The target is a YlxR domain-containing protein from the Terrabacteria group, possibly just one domain of it, and the binder is an antibody Fv.

Target sequence: MPKPRKVPMRMCVGCRTRADKRSLLRVVRTPAQEVILDPTGKKAGRGAYICPRVECLRKALKSRALERALGVSLTPEVVAGLEASLARDGDDEQSL

Starting design: VH: QITLKESGPTLVKPTQTLTLTCTVSGFRLSRRNVHWIRQPPGKALEWLGVIEHNGTISYNAAFMSRLTITKDNSKNQVVLTMNNMDPVDTATYYCARNSRVSDAFGYWGQGTLVTVSS VL: DIQMTQSPSSLSASVGDRVTITCKASQDVIYFAAWYQQKPGKAPKLLIYDASKRATGVPDRFSGSGYGTDFTFTISSLQPEDIATYFCQQDVSSPQTFGQGTKLEIK

The site is a helical surface that mixes charged residues (E55, R58, K62, E83) with hydrophobic ones (V54, L61, P76, V79), flanked by R64 in a loop and by an acidic C-terminal tail. Binder residues are always marked heavy or light; all others belong to the target. Numbering is sequential along each chain. Structures and effects on binding are all computed predictions, not measurements.

At the start, heavy R100 forms a salt bridge with D91, heavy D103 with K62, light D28 with R64, light D50 with R58, and light K53 with E83. Light I30 and light F32 pack around L61, and light Y67 rests on P76.

Light V92F appears to have essentially no effect on predicted binding. The phenylalanine lies against K62 as the valine does, while the pose shifts and light I30 leaves R64. The larger side chain finds no new partner, and the change is not kept.

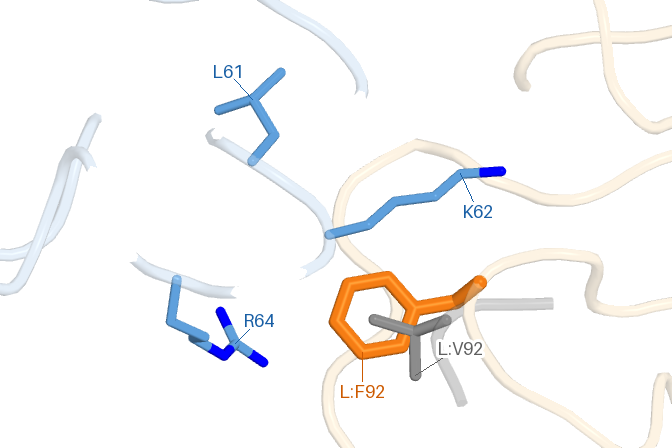
Light V92F near target L61, K62 and R64, with the old side chain gray, the new one orange and target residues blue. Each close-up shows one of several predicted models, with close polar atoms joined by dashes; the text goes by what most predictions agree on, which may be fewer bonds.

Once heavy R32F, heavy S99D and light D91K are in the sequence, predicted affinity is about unchanged. Both heavy positions start without a lasting contact; now heavy F32 grazes D91 and heavy D99 rests on L96. Light K91 retains the backbone hydrogen bond to K62, which needs no particular side chain. Heavy V101 and heavy S102 pick up V54 and R58 respectively, but heavy R100 stops packing against D91. Gains and losses may cancel, and the starting design stays.

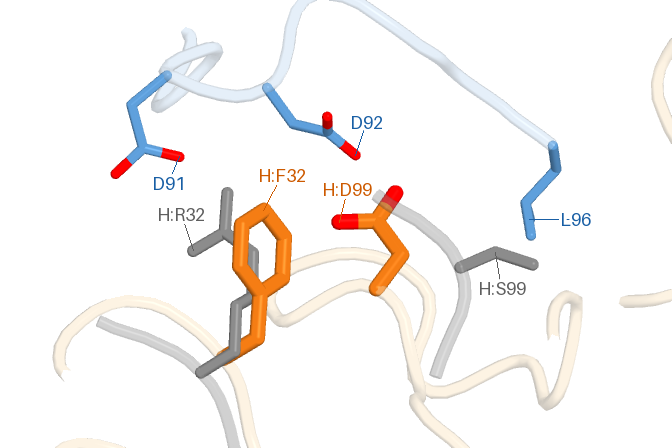
Heavy R32F and heavy S99D near target D91, D92 and L96, with the old binder laid onto the new pose.

If the binder is changed by heavy R31Y, it is expected to bind about as strongly. The pose moves, but neither residue at this CDR-H1 position holds on to the target. The change is dropped.

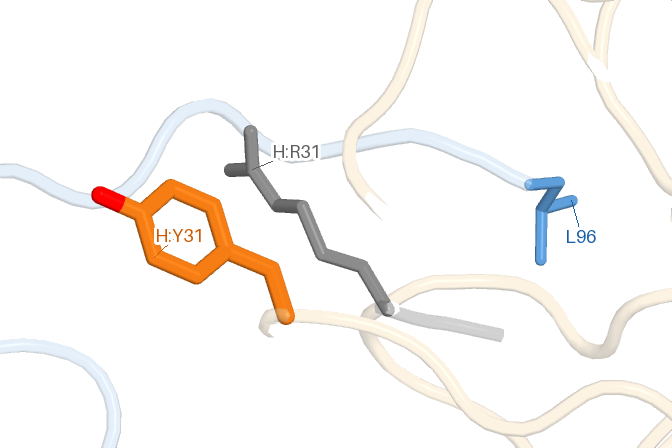
Heavy R31Y with target L96.

The heavy D103N mutant shows greatly reduced predicted binding. The CDR-H3 aspartate pairs with K62, and with asparagine the model cannot place the binder reliably. The two side chains are nearly the same size, so the negative charge is probably what matters. The aspartate stays.

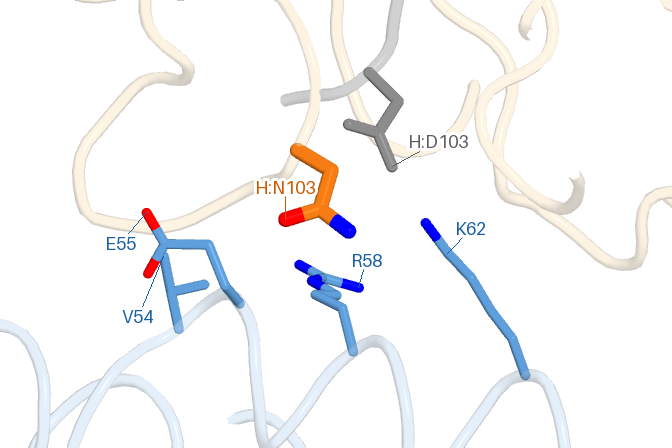
Heavy D103N with target V54, E55, R58 and K62.

The model says light Y31K strengthens the interface. In CDR-L1, the tyrosine packs against V79 and hydrogen-bonds to E83. Lysine gives up that packing and forms a salt bridge with E83 as the pose shifts. The charge pair seems to outweigh both the lost packing and the nearby positive charge of R58. This mutant becomes the best design so far.

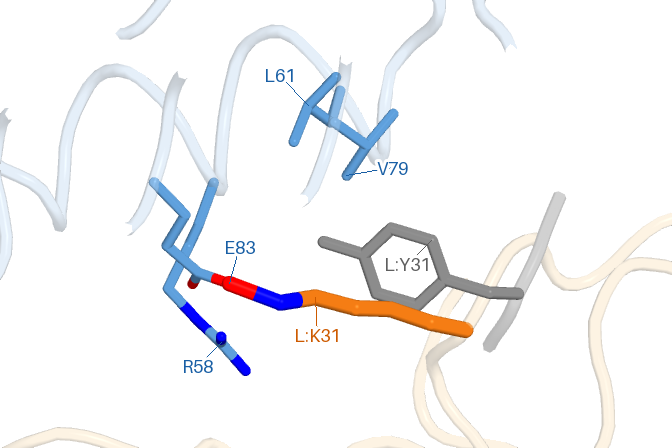
Light Y31K with target R58, L61, V79 and E83.

The predicted effect of light D50Q on binding, judged against the best design so far, is a reduction. The CDR-L2 aspartate bridges to R58 but sits near the like charge of E83; glutamine only brushes both. Heavy D103 now pairs with R58, and light K31 is no longer close to that arginine. Easing these repulsions apparently does not repay the loss of the original bridge, so light D50 stays.

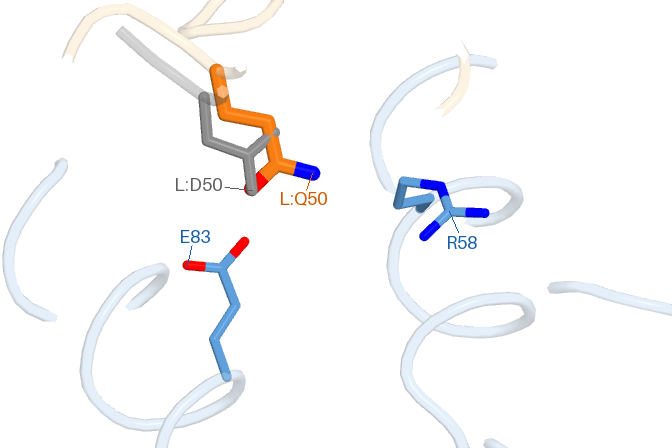
Light D50Q with target R58 and E83.

Light V92F, now alongside light K31, appears to impair predicted binding. The ring reaches R64 as well as K62, while light I30 trades R64 for L61. Heavy R100 gains packing with E93, and light Y67 with T75. Light I30 also loses R64 in the earlier, neutral mutant, so the contacts do not clearly explain the decline. The same change can fare differently in a new background, and it is set aside again.

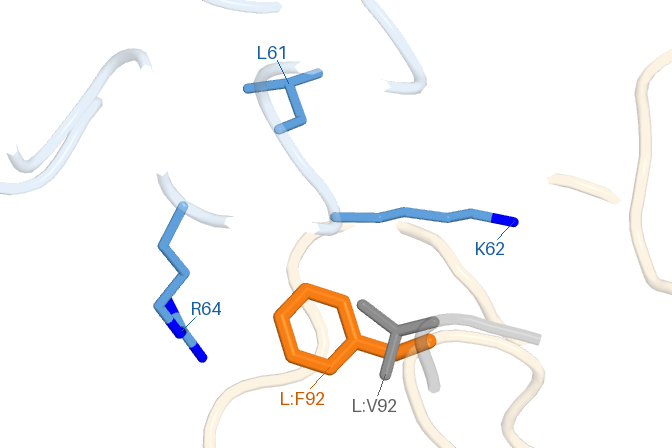
Light V92F in the light K31 background, with target L61, K62 and R64.

Once light V92E is in the sequence, predicted affinity is lower. An acid might seem suited to K62 and R64, but the glutamate only skims them, with no salt bridge, and the pose shifts. Losing the valine's packing against K62 is a plausible cost. The valine is retained.

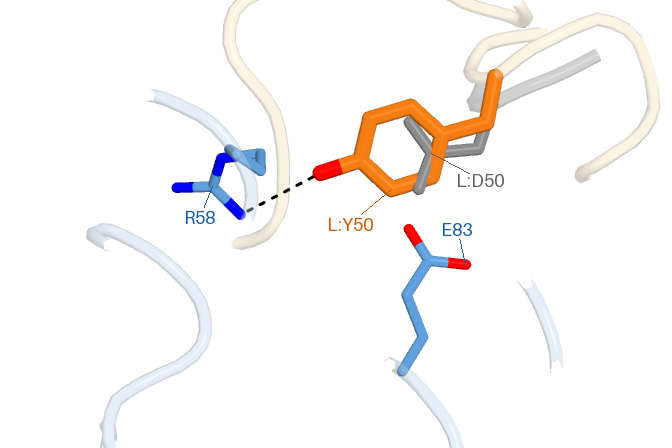
Light V92E with target K62 and R64.

If the binder is changed by light D50Y, it is expected to bind much less strongly. Tyrosine lies against R58 and hydrogen-bonds to it, and light K31 is again clear of that arginine, but the salt bridge is gone. As with glutamine, neutral contacts seem a poor substitute for charge, and the ring's bulk may add to the penalty. The change is discarded.

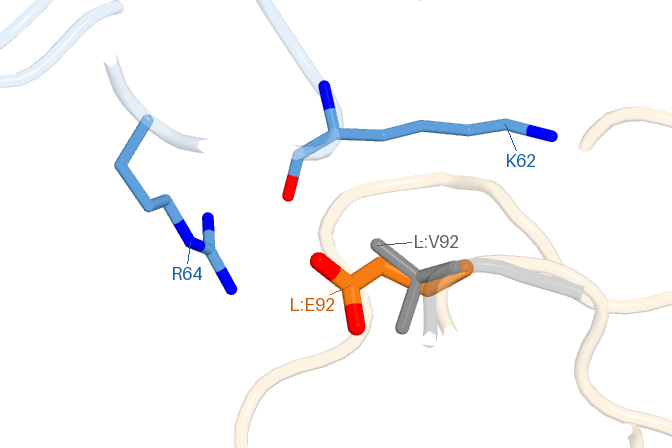
Light D50Y with target R58 and E83.

The mutant with heavy V101Y, light D28Q and light K31A shows sharply reduced predicted binding. Beforehand, heavy V101 grazes R58, light D28 makes a backbone hydrogen bond to R64, and light K31 pairs with E83. Afterwards no dependable pose emerges. Alanine cannot keep the E83 bridge, but the loss cannot be assigned to any single change. None is kept.

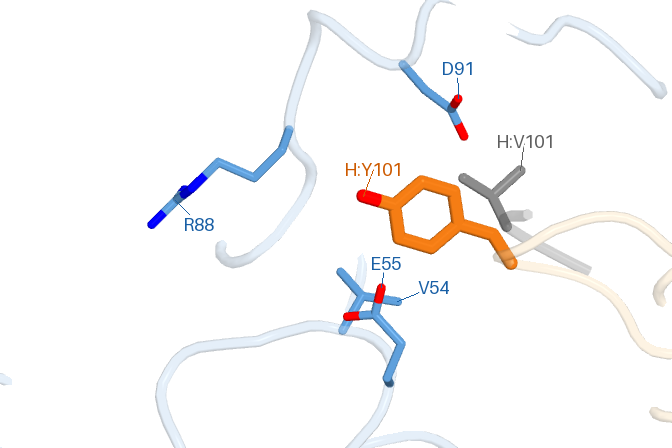
Heavy V101Y with target V54, E55, R88 and D91.

The model says heavy F27Y leaves the interface about as strong as before. The CDR-H1 phenylalanine has no stable contact, and tyrosine only just reaches L96, probably too lightly to matter. The best design so far stands.

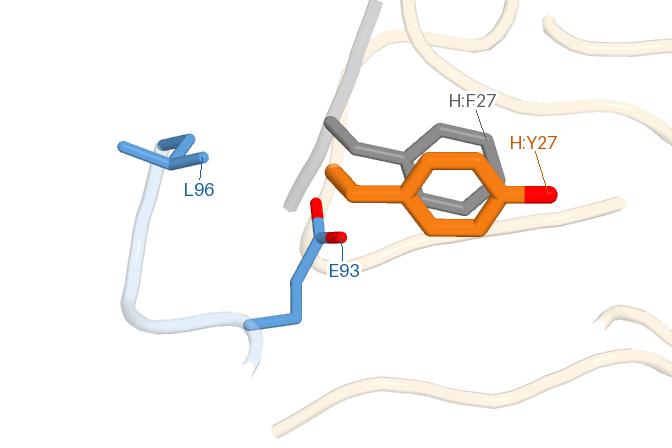
Heavy F27Y with target E93 and L96.

The predicted effect of heavy G106V on binding, judged against the best design so far, is an improvement. Glycine at this CDR-H3 position does not engage the target, whereas valine packs against E93. Heavy I2 also meets L96, and light I30 meets L61. A small nonpolar side chain likely gives the target's tail a surface to settle on. The change is carried forward.

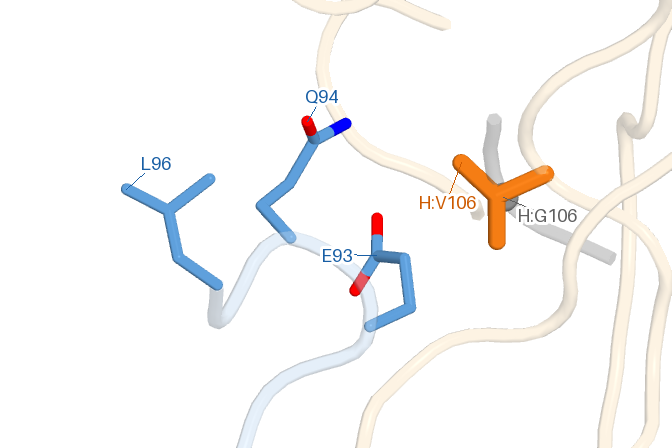
Heavy G106V with target E93, Q94 and L96.

Heavy R100K appears to have little effect on predicted binding. The CDR-H3 arginine bridges to E55 and D91, hydrogen-bonds to the G90 backbone and lies against S95. Lysine keeps only the S95 packing, while light Y67 gains a hydrogen bond to the L74 backbone. The contacts do not explain why so much loss costs so little; perhaps these bridges are exposed and contribute weakly. The arginine stays.

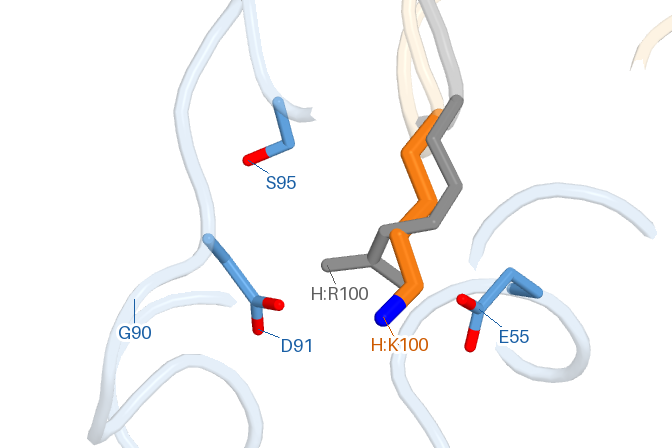
Heavy R100K with target E55, G90, D91 and S95.

Once heavy N98S, heavy S99G and heavy V101I are in CDR-H3, predicted affinity is higher. Heavy position 98 has no lasting contact either way, and heavy G99 gives up most of the serine's packing with E93. Where valine only brushes V54, E55, R58 and D91, heavy I101 packs against them all and adds a backbone hydrogen bond to E93. Heavy R100 and heavy S102 also gain backbone hydrogen bonds to E93, and heavy V106 reaches Q94. Isoleucine may fill the space better while glycine lets the loop adjust, but no mutant separates their effects. All three changes join the best design so far.

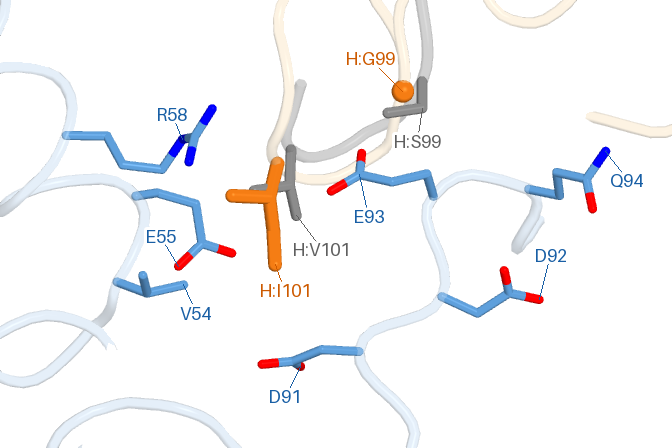
Heavy V101I and heavy S99G with target V54, E55, R58 and D91 through Q94.

If the binder is changed by light K31Y, restoring the starting residue, it is expected to bind less strongly. The E83 salt bridge disappears, the tyrosine makes only glancing contact with L61 and V79, and light D28 stops packing against R64. This agrees with the earlier inference that the position benefits from a positive charge facing E83. The lysine stays.

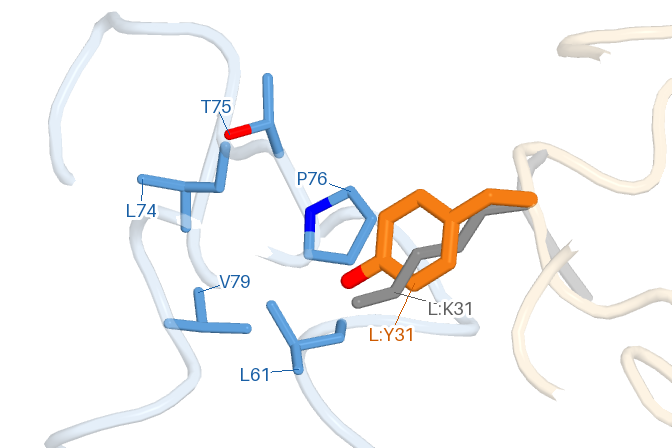
Light K31Y near target L61, L74, T75, P76 and V79, with the old binder laid onto the new pose.

The best design overall carries light Y31K with heavy N98S, heavy S99G, heavy V101I and heavy G106V. It is predicted to bind far better than the start, and its interface is modelled with confidence.

Final design: VH: QITLKESGPTLVKPTQTLTLTCTVSGFRLSRRNVHWIRQPPGKALEWLGVIEHNGTISYNAAFMSRLTITKDNSKNQVVLTMNNMDPVDTATYYCARSGRISDAFVYWGQGTLVTVSS VL: DIQMTQSPSSLSASVGDRVTITCKASQDVIKFAAWYQQKPGKAPKLLIYDASKRATGVPDRFSGSGYGTDFTFTISSLQPEDIATYFCQQDVSSPQTFGQGTKLEIK

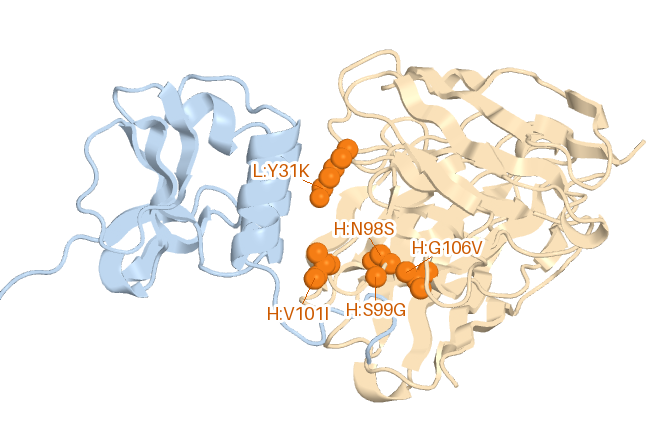
The whole final complex, with the target pale blue, the binder pale orange and side chains that differ from the start as orange spheres.

For this target, the predictions favor matched charges across the helical surface: aspartate at heavy 103 for K62, aspartate at light 50 for R58, and lysine at light 31 for E83. Light I30 and light F32 supply packing around L61, though neither is varied, and compact valine at light 92 fares at least as well against K62 as either replacement.

The predictions also favor a CDR-H3 that engages both the helix and the tail. Valine at heavy 106 supports the tail, while isoleucine at heavy 101, introduced together with heavy S98 and heavy G99, covers V54, E55 and R58 as the loop backbone bonds to E93. Heavy positions 27, 31 and 100 tolerate the changes tried without benefiting. The changes to avoid are neutral residues in place of heavy D103, light D50 or light K31, even where that relieves a nearby like charge, and a bulky ring or an acid at light 92.